# Variants of a minibinder against fungal FAM72

Target, protein FAM72 from Fungi incertae sedis (possibly a single domain): MPPTCPPSNAHPSRSKSVCRLYCRYCHNNVCSRGMRALLLADNRIELFSTDMPPMLRIQLVGMDYTTRSCRCKIRNVACLGCGNEIGYHITQPCSECLKACNNGHFWMFLTESVYPVDLKDQKNSALMMWANIPQEYDLDECVAYGCRDTICR

Starting binder, 93 residues: GLPPDEEELFRREERVGLLFNANVVLVTLVDQPGSEELDAWFARVIRRLRRFASEEDLEVLRRLKREIKEGDAETRARMREEVERRIAALDRQ

Structure prediction before any mutation:
């Protein structure tokens, strides 16, 4: 019997829509797929995250710094279109944050600096959902095909 | 969905981003070489990168990971410097 992974809907982020993010200062697209998220250190603070850095649209600026809430190293991110700082990147997550936020979303954009536009499926006008983006497991290590252990994140 | 020239730009952006992510995982692994979470993240990035990057790029990344996990402290310090240079180069693209 293959090992059991949790259903895709068990994690709250899976129910969220995908959005494109635009710079509030120059209106350039700065991220092709964003997710509405809450700051781990303070769940009242909203921001946007992504798992794929838009390296052709943003640039890391300044020096690494450490947050007060954890030992993660962070660098600020600027819009390549206008140079305004619009977010930050967790350049080296600490072990606690890595365990808590292991979905690969280490790029953050501030709600005061970017705005979202929901991405729609061209065929049916339905919202594109993060649950519908293919998950990439290492199938060579997956027990589901008679391998030894399940590797799920 | 996308026009051919927009699809090519999307693929290039994916390649650069995946290469960047791979090197970020590597530099993080220097300080946490036993992390199963980082191992899993690297594997996902490499699997996706197979569709966008040359085998030469992949082999460099695999070598760096191997040296980080199997090397001594001097080796890991040297690998950190190399990975940081690769991150800076990708950031300038």
């Amino acid at each position: 019997m293959p090992p059991t992974c949790p259903p895709s809907n068990a994690h709250p982020s899976r129910s969220k829509s995908v959005c494109r993010l635009y710079c509030r200062y120059c209106h350039n697209n700065v991220c092709s797929r964003g997710m509405r998220a809450l700051l781990l250190a303070d769940n009242r603070i909203e921001l946007f995250s992504t798992d794929m850095p838009p390296m052709l649209r943003i640039q890391l600026v300044g020096m690494d710094y450490t947050t007060r809430s954890c030992r993660c190293k962070i660098r600020n991110v600027a819009c390549l279109g206008c140079g305004n700082e619009i977010g930050y990147h967790i350049t080296q997550p600490c072990s606690e944050c890595l365990k808590a936020c292991n979905n690969g979303h280490f790029w953050m954009f501030l709600t005061e600096s970017v705005y979202p536009v929901d991405l729609k499926d061209q065929k049916n006008s339905a919202l594109m959902m993060w649950a519908n983006i293919p998950q990439e497991y290492d199938l060579d290590e997956c027990v589901a095909y008679g391998c030894r252990d399940t590797i799920c994140r | 969905g996308l026009p051919p020239d927009e699809e090519e730009l999307f693929r290039r952006e994916e390649r650069v981003g995946l290469l960047f992510n791979a090197n970020v995982v590597l530099v993080t692994l220097v300080d946490q070489p036993g992390s199963e979470e980082l191992d899993a993240w690297f594997a996902r990035v490499i699997r996706r990168l197979r569709r966008f990057a040359s085998e030469e790029d992949l082999e460099v990344l695999r070598r760096l990971k191997r040296e980080i996990k199997e090397g001594d402290a001097e080796t890991r310090a040297r690998m950190r410097e190399e990975v940081e240079r690769r991150i800076a180069a990708l950031d300038r693209q």

The site ran from a target loop spanning Asp51 to Arg57, across strand residues including Leu60, His89, Phe106 and Trp107, to Pro93 and a helix carrying Leu98. The binder's first helix lay along the loop and strands, while its second reached Leu98 and Phe106. All structures and binding outcomes here were computed, with nothing measured in the lab.

## 1. Glu13 to Leu and Phe20 to Ile

With Glu13 to Leu and Phe20 to Ile in place, the binder was predicted to underperform the starting design. In helix 1, Glu13 had rested against target Pro54, Leu56 and Arg57, forming a salt bridge with the last, and Phe20 had met target Met55, Leu60 and Trp107. The variant could not be placed reliably, and neither change could be blamed alone.

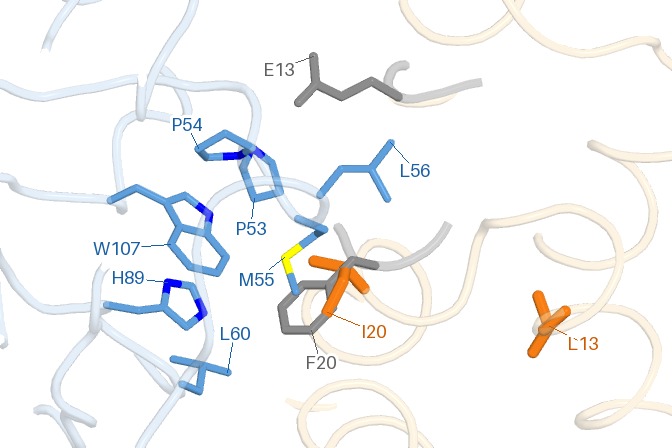
Glu13 to Leu and Phe20 to Ile laid onto the earlier pose, with old side chains gray, new ones orange and target residues, including Pro54, Met55 and Trp107, blue. In every panel, a dashed line is a polar contact in that particular model; the text goes by what most predictions agree on, which may be fewer bonds.

## 2. Arg44 to Tyr

Changing Arg44 to Tyr lowered the predicted affinity relative to the running best. Arg44, in helix 2, had no steady target partner, and the variant's pose was uncertain, so contacts did not explain the loss.

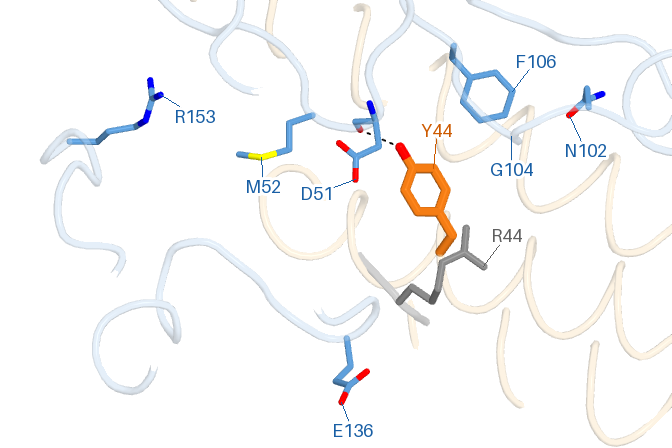
Arg44 to Tyr, with target Met52, Phe106 and Glu136.

## 3. Glu13 to Met

The Glu13 to Met variant was classed as affinity-reducing in the prediction and had no dependable pose. Methionine offers a long side chain without a charge, which suggested that the salt bridge to target Arg57 mattered.

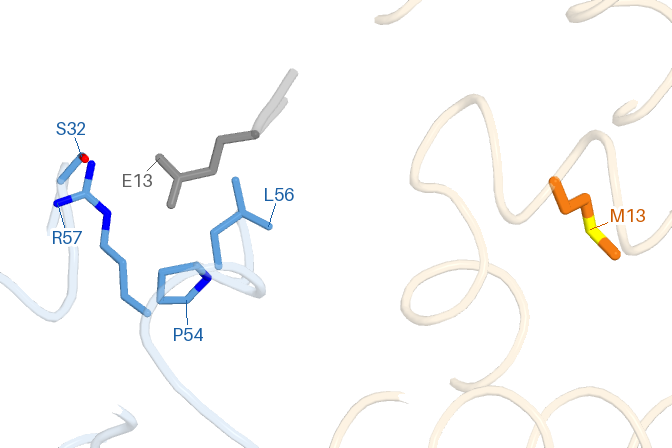
Glu13 to Met laid onto the earlier pose, with target Pro54, Leu56 and Arg57.

## 4. Ala40 to Leu and Arg48 to Ile

With Ala40 to Leu and Arg48 to Ile introduced, the computed affinity fell. In helix 2, Ala40 had made no lasting contact, while Arg48 lay against target Met52 and near the like charge of target Arg33. Any relief of that repulsion brought no net benefit, and the unresolved pose left the cause open.

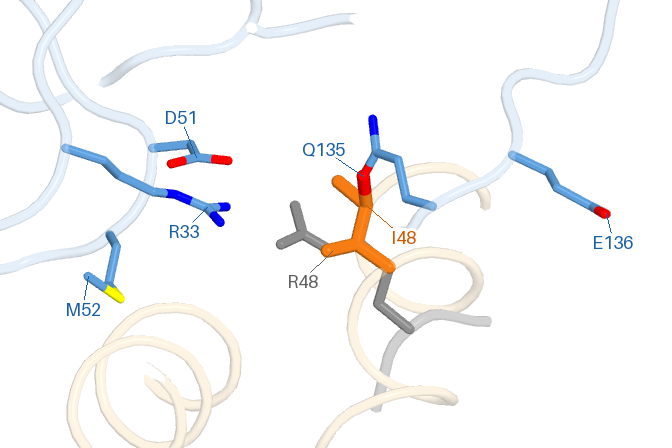
Arg48 to Ile, with target Arg33, Asp51 and Met52.

## 5. Leu9 to Phe and Phe10 to Glu

The variant with Leu9 to Phe and Phe10 to Glu was predicted to associate far more readily than the running best. In helix 1, Leu9 had only grazed target Leu56, whereas the broader Phe9 packed against both Leu56 and Arg57. Phe10 had lacked a steady partner, but Glu10 formed salt bridges with target Arg20 and Arg57. Binder Glu13 also gained a hydrogen bond to the backbone of target Leu56.

Better packing and complementary charge may both have helped. The two changes were carried forward.

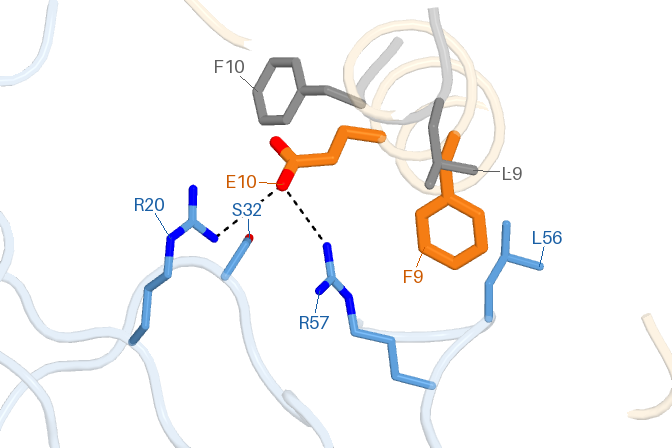
Leu9 to Phe and Phe10 to Glu, with target Arg20, Leu56 and Arg57.

## 6. Thr28 to Ile

Against the running best, the Thr28 to Ile variant lost heavily on predicted affinity. Both side chains met target Pro93 from helix 1, but the binder shifted, separating its Val27, Arg44 and Arg47 from target Gln92, Glu141 and Asp138, respectively. The bulkier isoleucine may not have fitted the original arrangement.

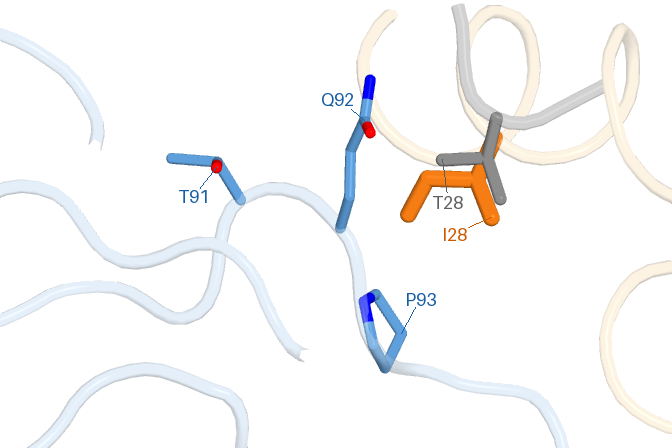
Thr28 to Ile, with target Thr91, Gln92 and Pro93.

## 7. Asp91 to Ala

With Asp91 to Ala in place, the binder was predicted to outperform the running best. Asp91, in helix 4, had leaned on target Leu60; alanine merely brushed target Met55 and Leu60. The salt bridge from binder Arg47 to target Asp138 disappeared, so added contact did not explain the gain. A small, uncharged residue may have been easier to accommodate beside those hydrophobic side chains. The change was kept.

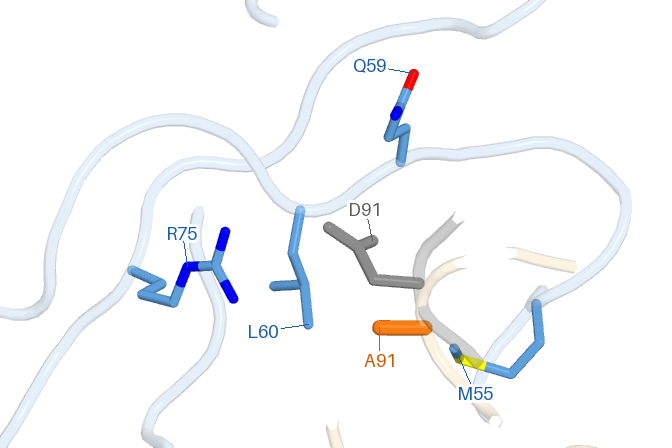
Asp91 to Ala, with target Met55, Gln59 and Leu60.

## 8. Phe9 to Tyr and Glu10 to Lys

Changing Phe9 to Tyr and Glu10 to Lys sharply lowered the modelled affinity relative to the running best. Tyr9 stayed on target Leu56 and hydrogen-bonded to its backbone, but left Arg57. Lys10 lost both salt bridges and found no partner, plausibly because its positive charge faced two target arginines. A new contact between binder Glu37 and target Lys99 did not offset the pair of changes.

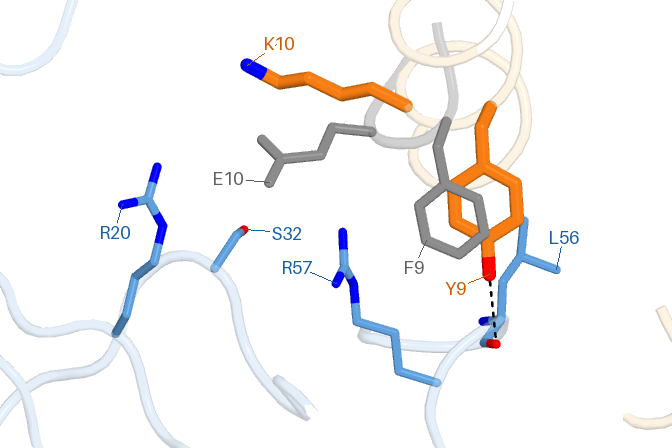
Phe9 to Tyr and Glu10 to Lys, with target Arg20, Leu56 and Arg57.

## 9. Glu13 to Gln and Ala40 to Lys

The combination of Glu13 to Gln and Ala40 to Lys was predicted to be affinity-reducing. Gln13 still touched target Leu56 but lost the backbone hydrogen bond and all contact with target Pro54 and Arg57. Lys40 engaged nothing steadily. Binder Phe9 also left Arg57, while binder Asn21 traded target Pro53 for Phe106 and Trp107. Because glutamine nearly matches glutamate in shape, the missing charge was a likely cause, though this variant did not isolate it.

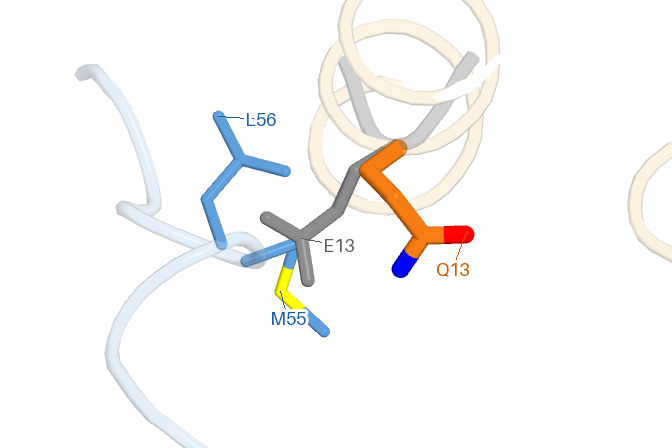
Glu13 to Gln, with the old binder laid onto the new pose beside target Met55 and Leu56.

## 10. Phe9 to Val and Glu13 to Ile

With Phe9 to Val and Glu13 to Ile introduced, the predicted affinity fell steeply, and no trustworthy pose emerged. Both original residues had held target Leu56 and Arg57. Their short, branched replacements probably lacked the reach, and neither could form a salt bridge.

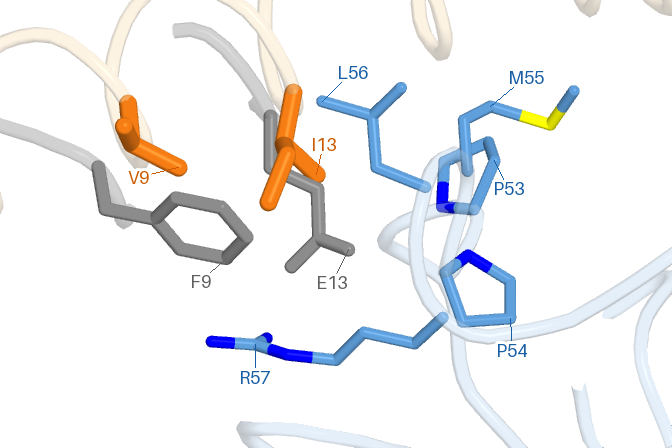
Phe9 to Val and Glu13 to Ile, with target Pro54, Leu56 and Arg57.

## 11. Glu13 to Tyr and Glu14 to Ile

The variant with Glu13 to Tyr and Glu14 to Ile was expected to associate far less readily than the running best. It removed two neighboring acids from helix 1, the first paired with target Arg57 and the second resting on target Met52. Its placement was too uncertain to show what either replacement did.

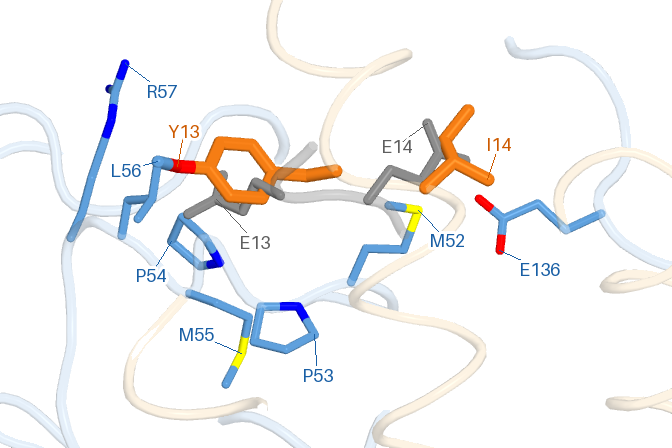
Glu13 to Tyr and Glu14 to Ile, with target Met52, Pro54 and Arg57.

## 12. Phe9 to Met and Ala91 to Ile

Against the running best, the variant with Phe9 to Met and Ala91 to Ile lost by a wide margin on computed affinity. Met9 reached target Leu56 but not Arg57, and Ile91 lost even alanine's light contacts. Binder Phe20 parted from target His89, and gains elsewhere, including a salt bridge from binder Arg47 to target Glu141, did not compensate. A flexible methionine may have covered Arg57 less well than a flat ring, although Ile91 could have shared the blame.

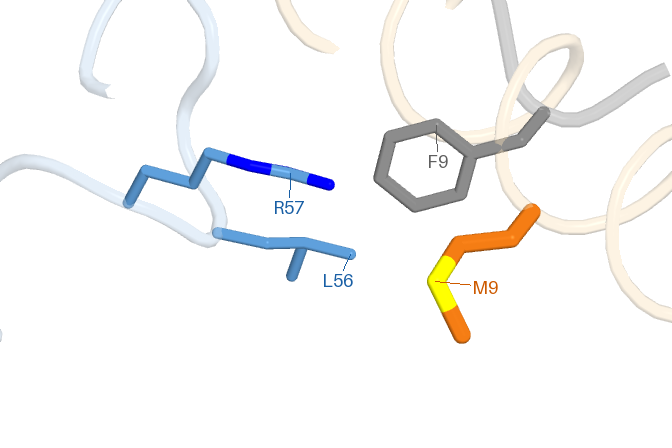
Phe9 to Met, with target Leu56 and Arg57.

## 13. Phe9 to Asp and Glu13 to Leu

With Phe9 to Asp and Glu13 to Leu in place, the binder was predicted to fall far short of the running best and had no clear pose. It still offered an acid and a hydrophobic residue for target Leu56 and Arg57, but in exchanged positions, suggesting that placement mattered as well as composition.

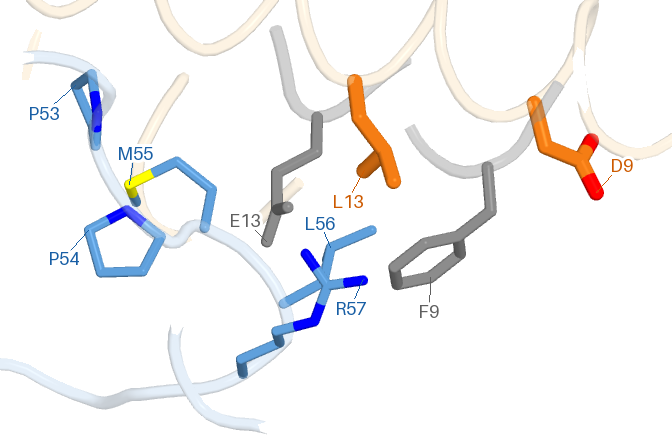
Phe9 to Asp and Glu13 to Leu, with target Pro54, Leu56 and Arg57.

## 14. Arg80 to His

Changing Arg80 to His greatly lowered the predicted affinity relative to the running best. Arg80, in helix 4, had sat near the like charge of target Lys73; histidine only skimmed target Gln92. Binder Leu18 and Phe20 lost target Met52 and His89, respectively, and binder Gln32 lost its hydrogen bond to the backbone of target Pro93. Binder Asn21 and Val24 gained contacts, but the rearrangement apparently cost more than any relief of repulsion.

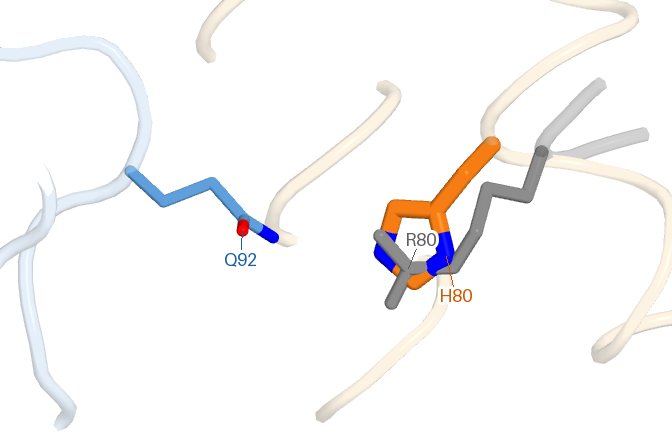
Arg80 to His, with target Gln92.

## 15. Arg12 to Phe and Glu70 to Met

The variant with Arg12 to Phe and Glu70 to Met was classed as strongly affinity-reducing in the prediction. Arg12, in helix 1, had lain against target Leu56, whereas Glu70, in helix 3, had no regular target contact. Without a reliable pose, the loss remained unexplained.

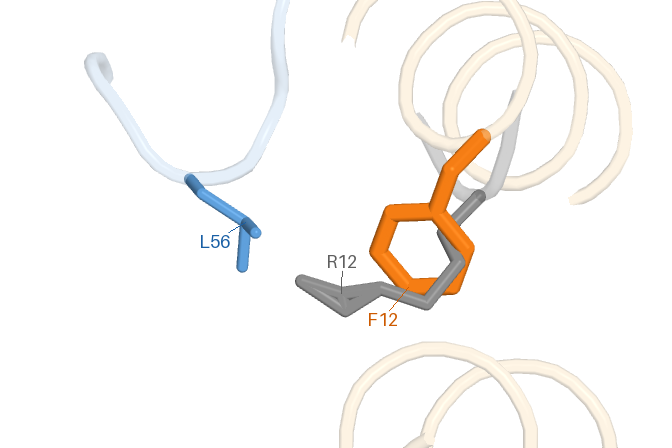
Arg12 to Phe, with target Leu56.

## 16. Phe20 to Trp and Arg51 to Glu

With Phe20 to Trp and Arg51 to Glu introduced, the predicted affinity rose substantially. Trp20 preserved the packing against target Met55, Leu60, His89 and Trp107 and added a hydrogen bond to His89, something a phenylalanine ring cannot supply. In helix 2, Arg51 had formed a salt bridge with target Glu136, while Glu51 had no steady partner. Binder Glu13 gained a hydrogen bond to the backbone of target Met55, and binder Leu18 left target Met52.

Tryptophan's large ring and polar NH offered the likelier explanation, but neither change was tested alone. Both were carried forward.

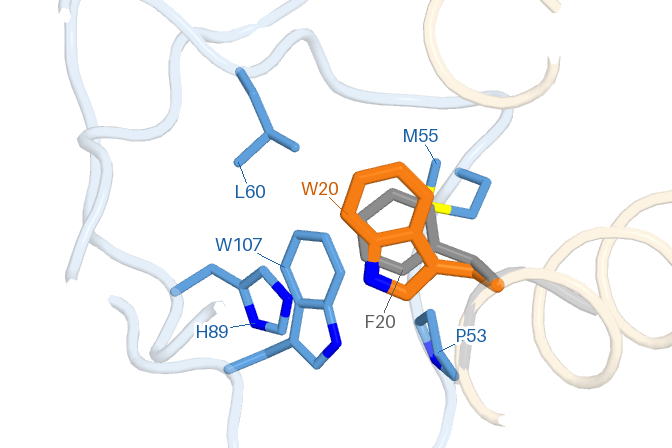
Phe20 to Trp, with target Met55, Leu60, His89 and Trp107.

## 17. Glu13 to Ser and Glu14 to Pro

The variant with Glu13 to Ser and Glu14 to Pro was predicted to associate far less readily than the running best. Ser13 scarcely reached the target loop, and although Pro14 still met target Met52, proline may have strained helix 1. The pose shifted, costing binder Glu10 both salt bridges and Trp20 its hydrogen bond to target His89, despite new contacts elsewhere.

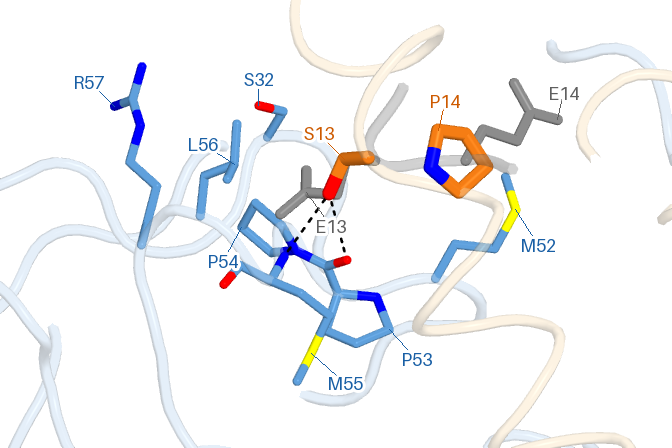
Glu13 to Ser and Glu14 to Pro, with target Met52 through Arg57.

## The best design and what the target favors

Variant 16 ranked best overall, far above the start in predicted binding and with a confidently modelled interface. It carried Leu9 to Phe, Phe10 to Glu, Phe20 to Trp, Arg51 to Glu and Asp91 to Ala.

Final binder: GLPPDEEEFERREERVGLLWNANVVLVTLVDQPGSEELDAWFARVIRRLREFASEEDLEVLRRLKREIKEGDAETRARMREEVERRIAALARQ

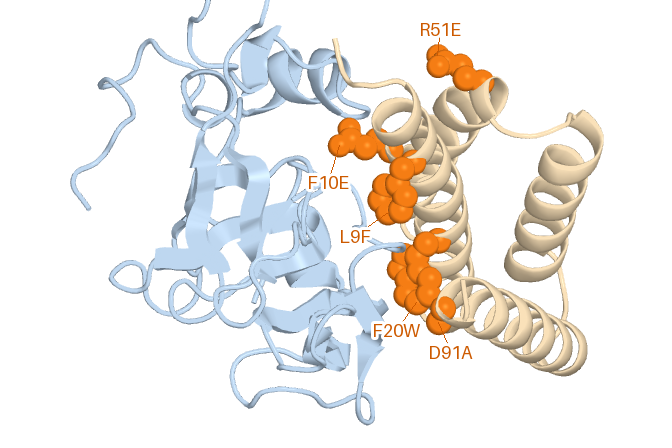
The final complex, with the target pale blue, the binder pale orange and side chains that differ from the start as orange spheres.

The predictions favored an interface carried mainly by binder helix 1: phenylalanine at 9 against target Leu56 and Arg57, glutamate at 10 pairing with target Arg20 and Arg57, and glutamate at 13 holding Arg57 and the loop backbone. At binder position 20, they favored a large aromatic residue able to hydrogen-bond to target His89, though it was tested only alongside Glu51. Threonine suited binder position 28 and a small, neutral residue suited 91, while binder Leu38 and Trp41 supplied hydrophobic packing on target Leu98.

The predictions disfavored every variant that replaced binder Glu13 or Phe9, including those with lysine at 10 or proline at 14. They also argued against extra bulk at 28, and against treating binder Arg44 or Arg80 as expendable because their contacts looked absent or unfavorable.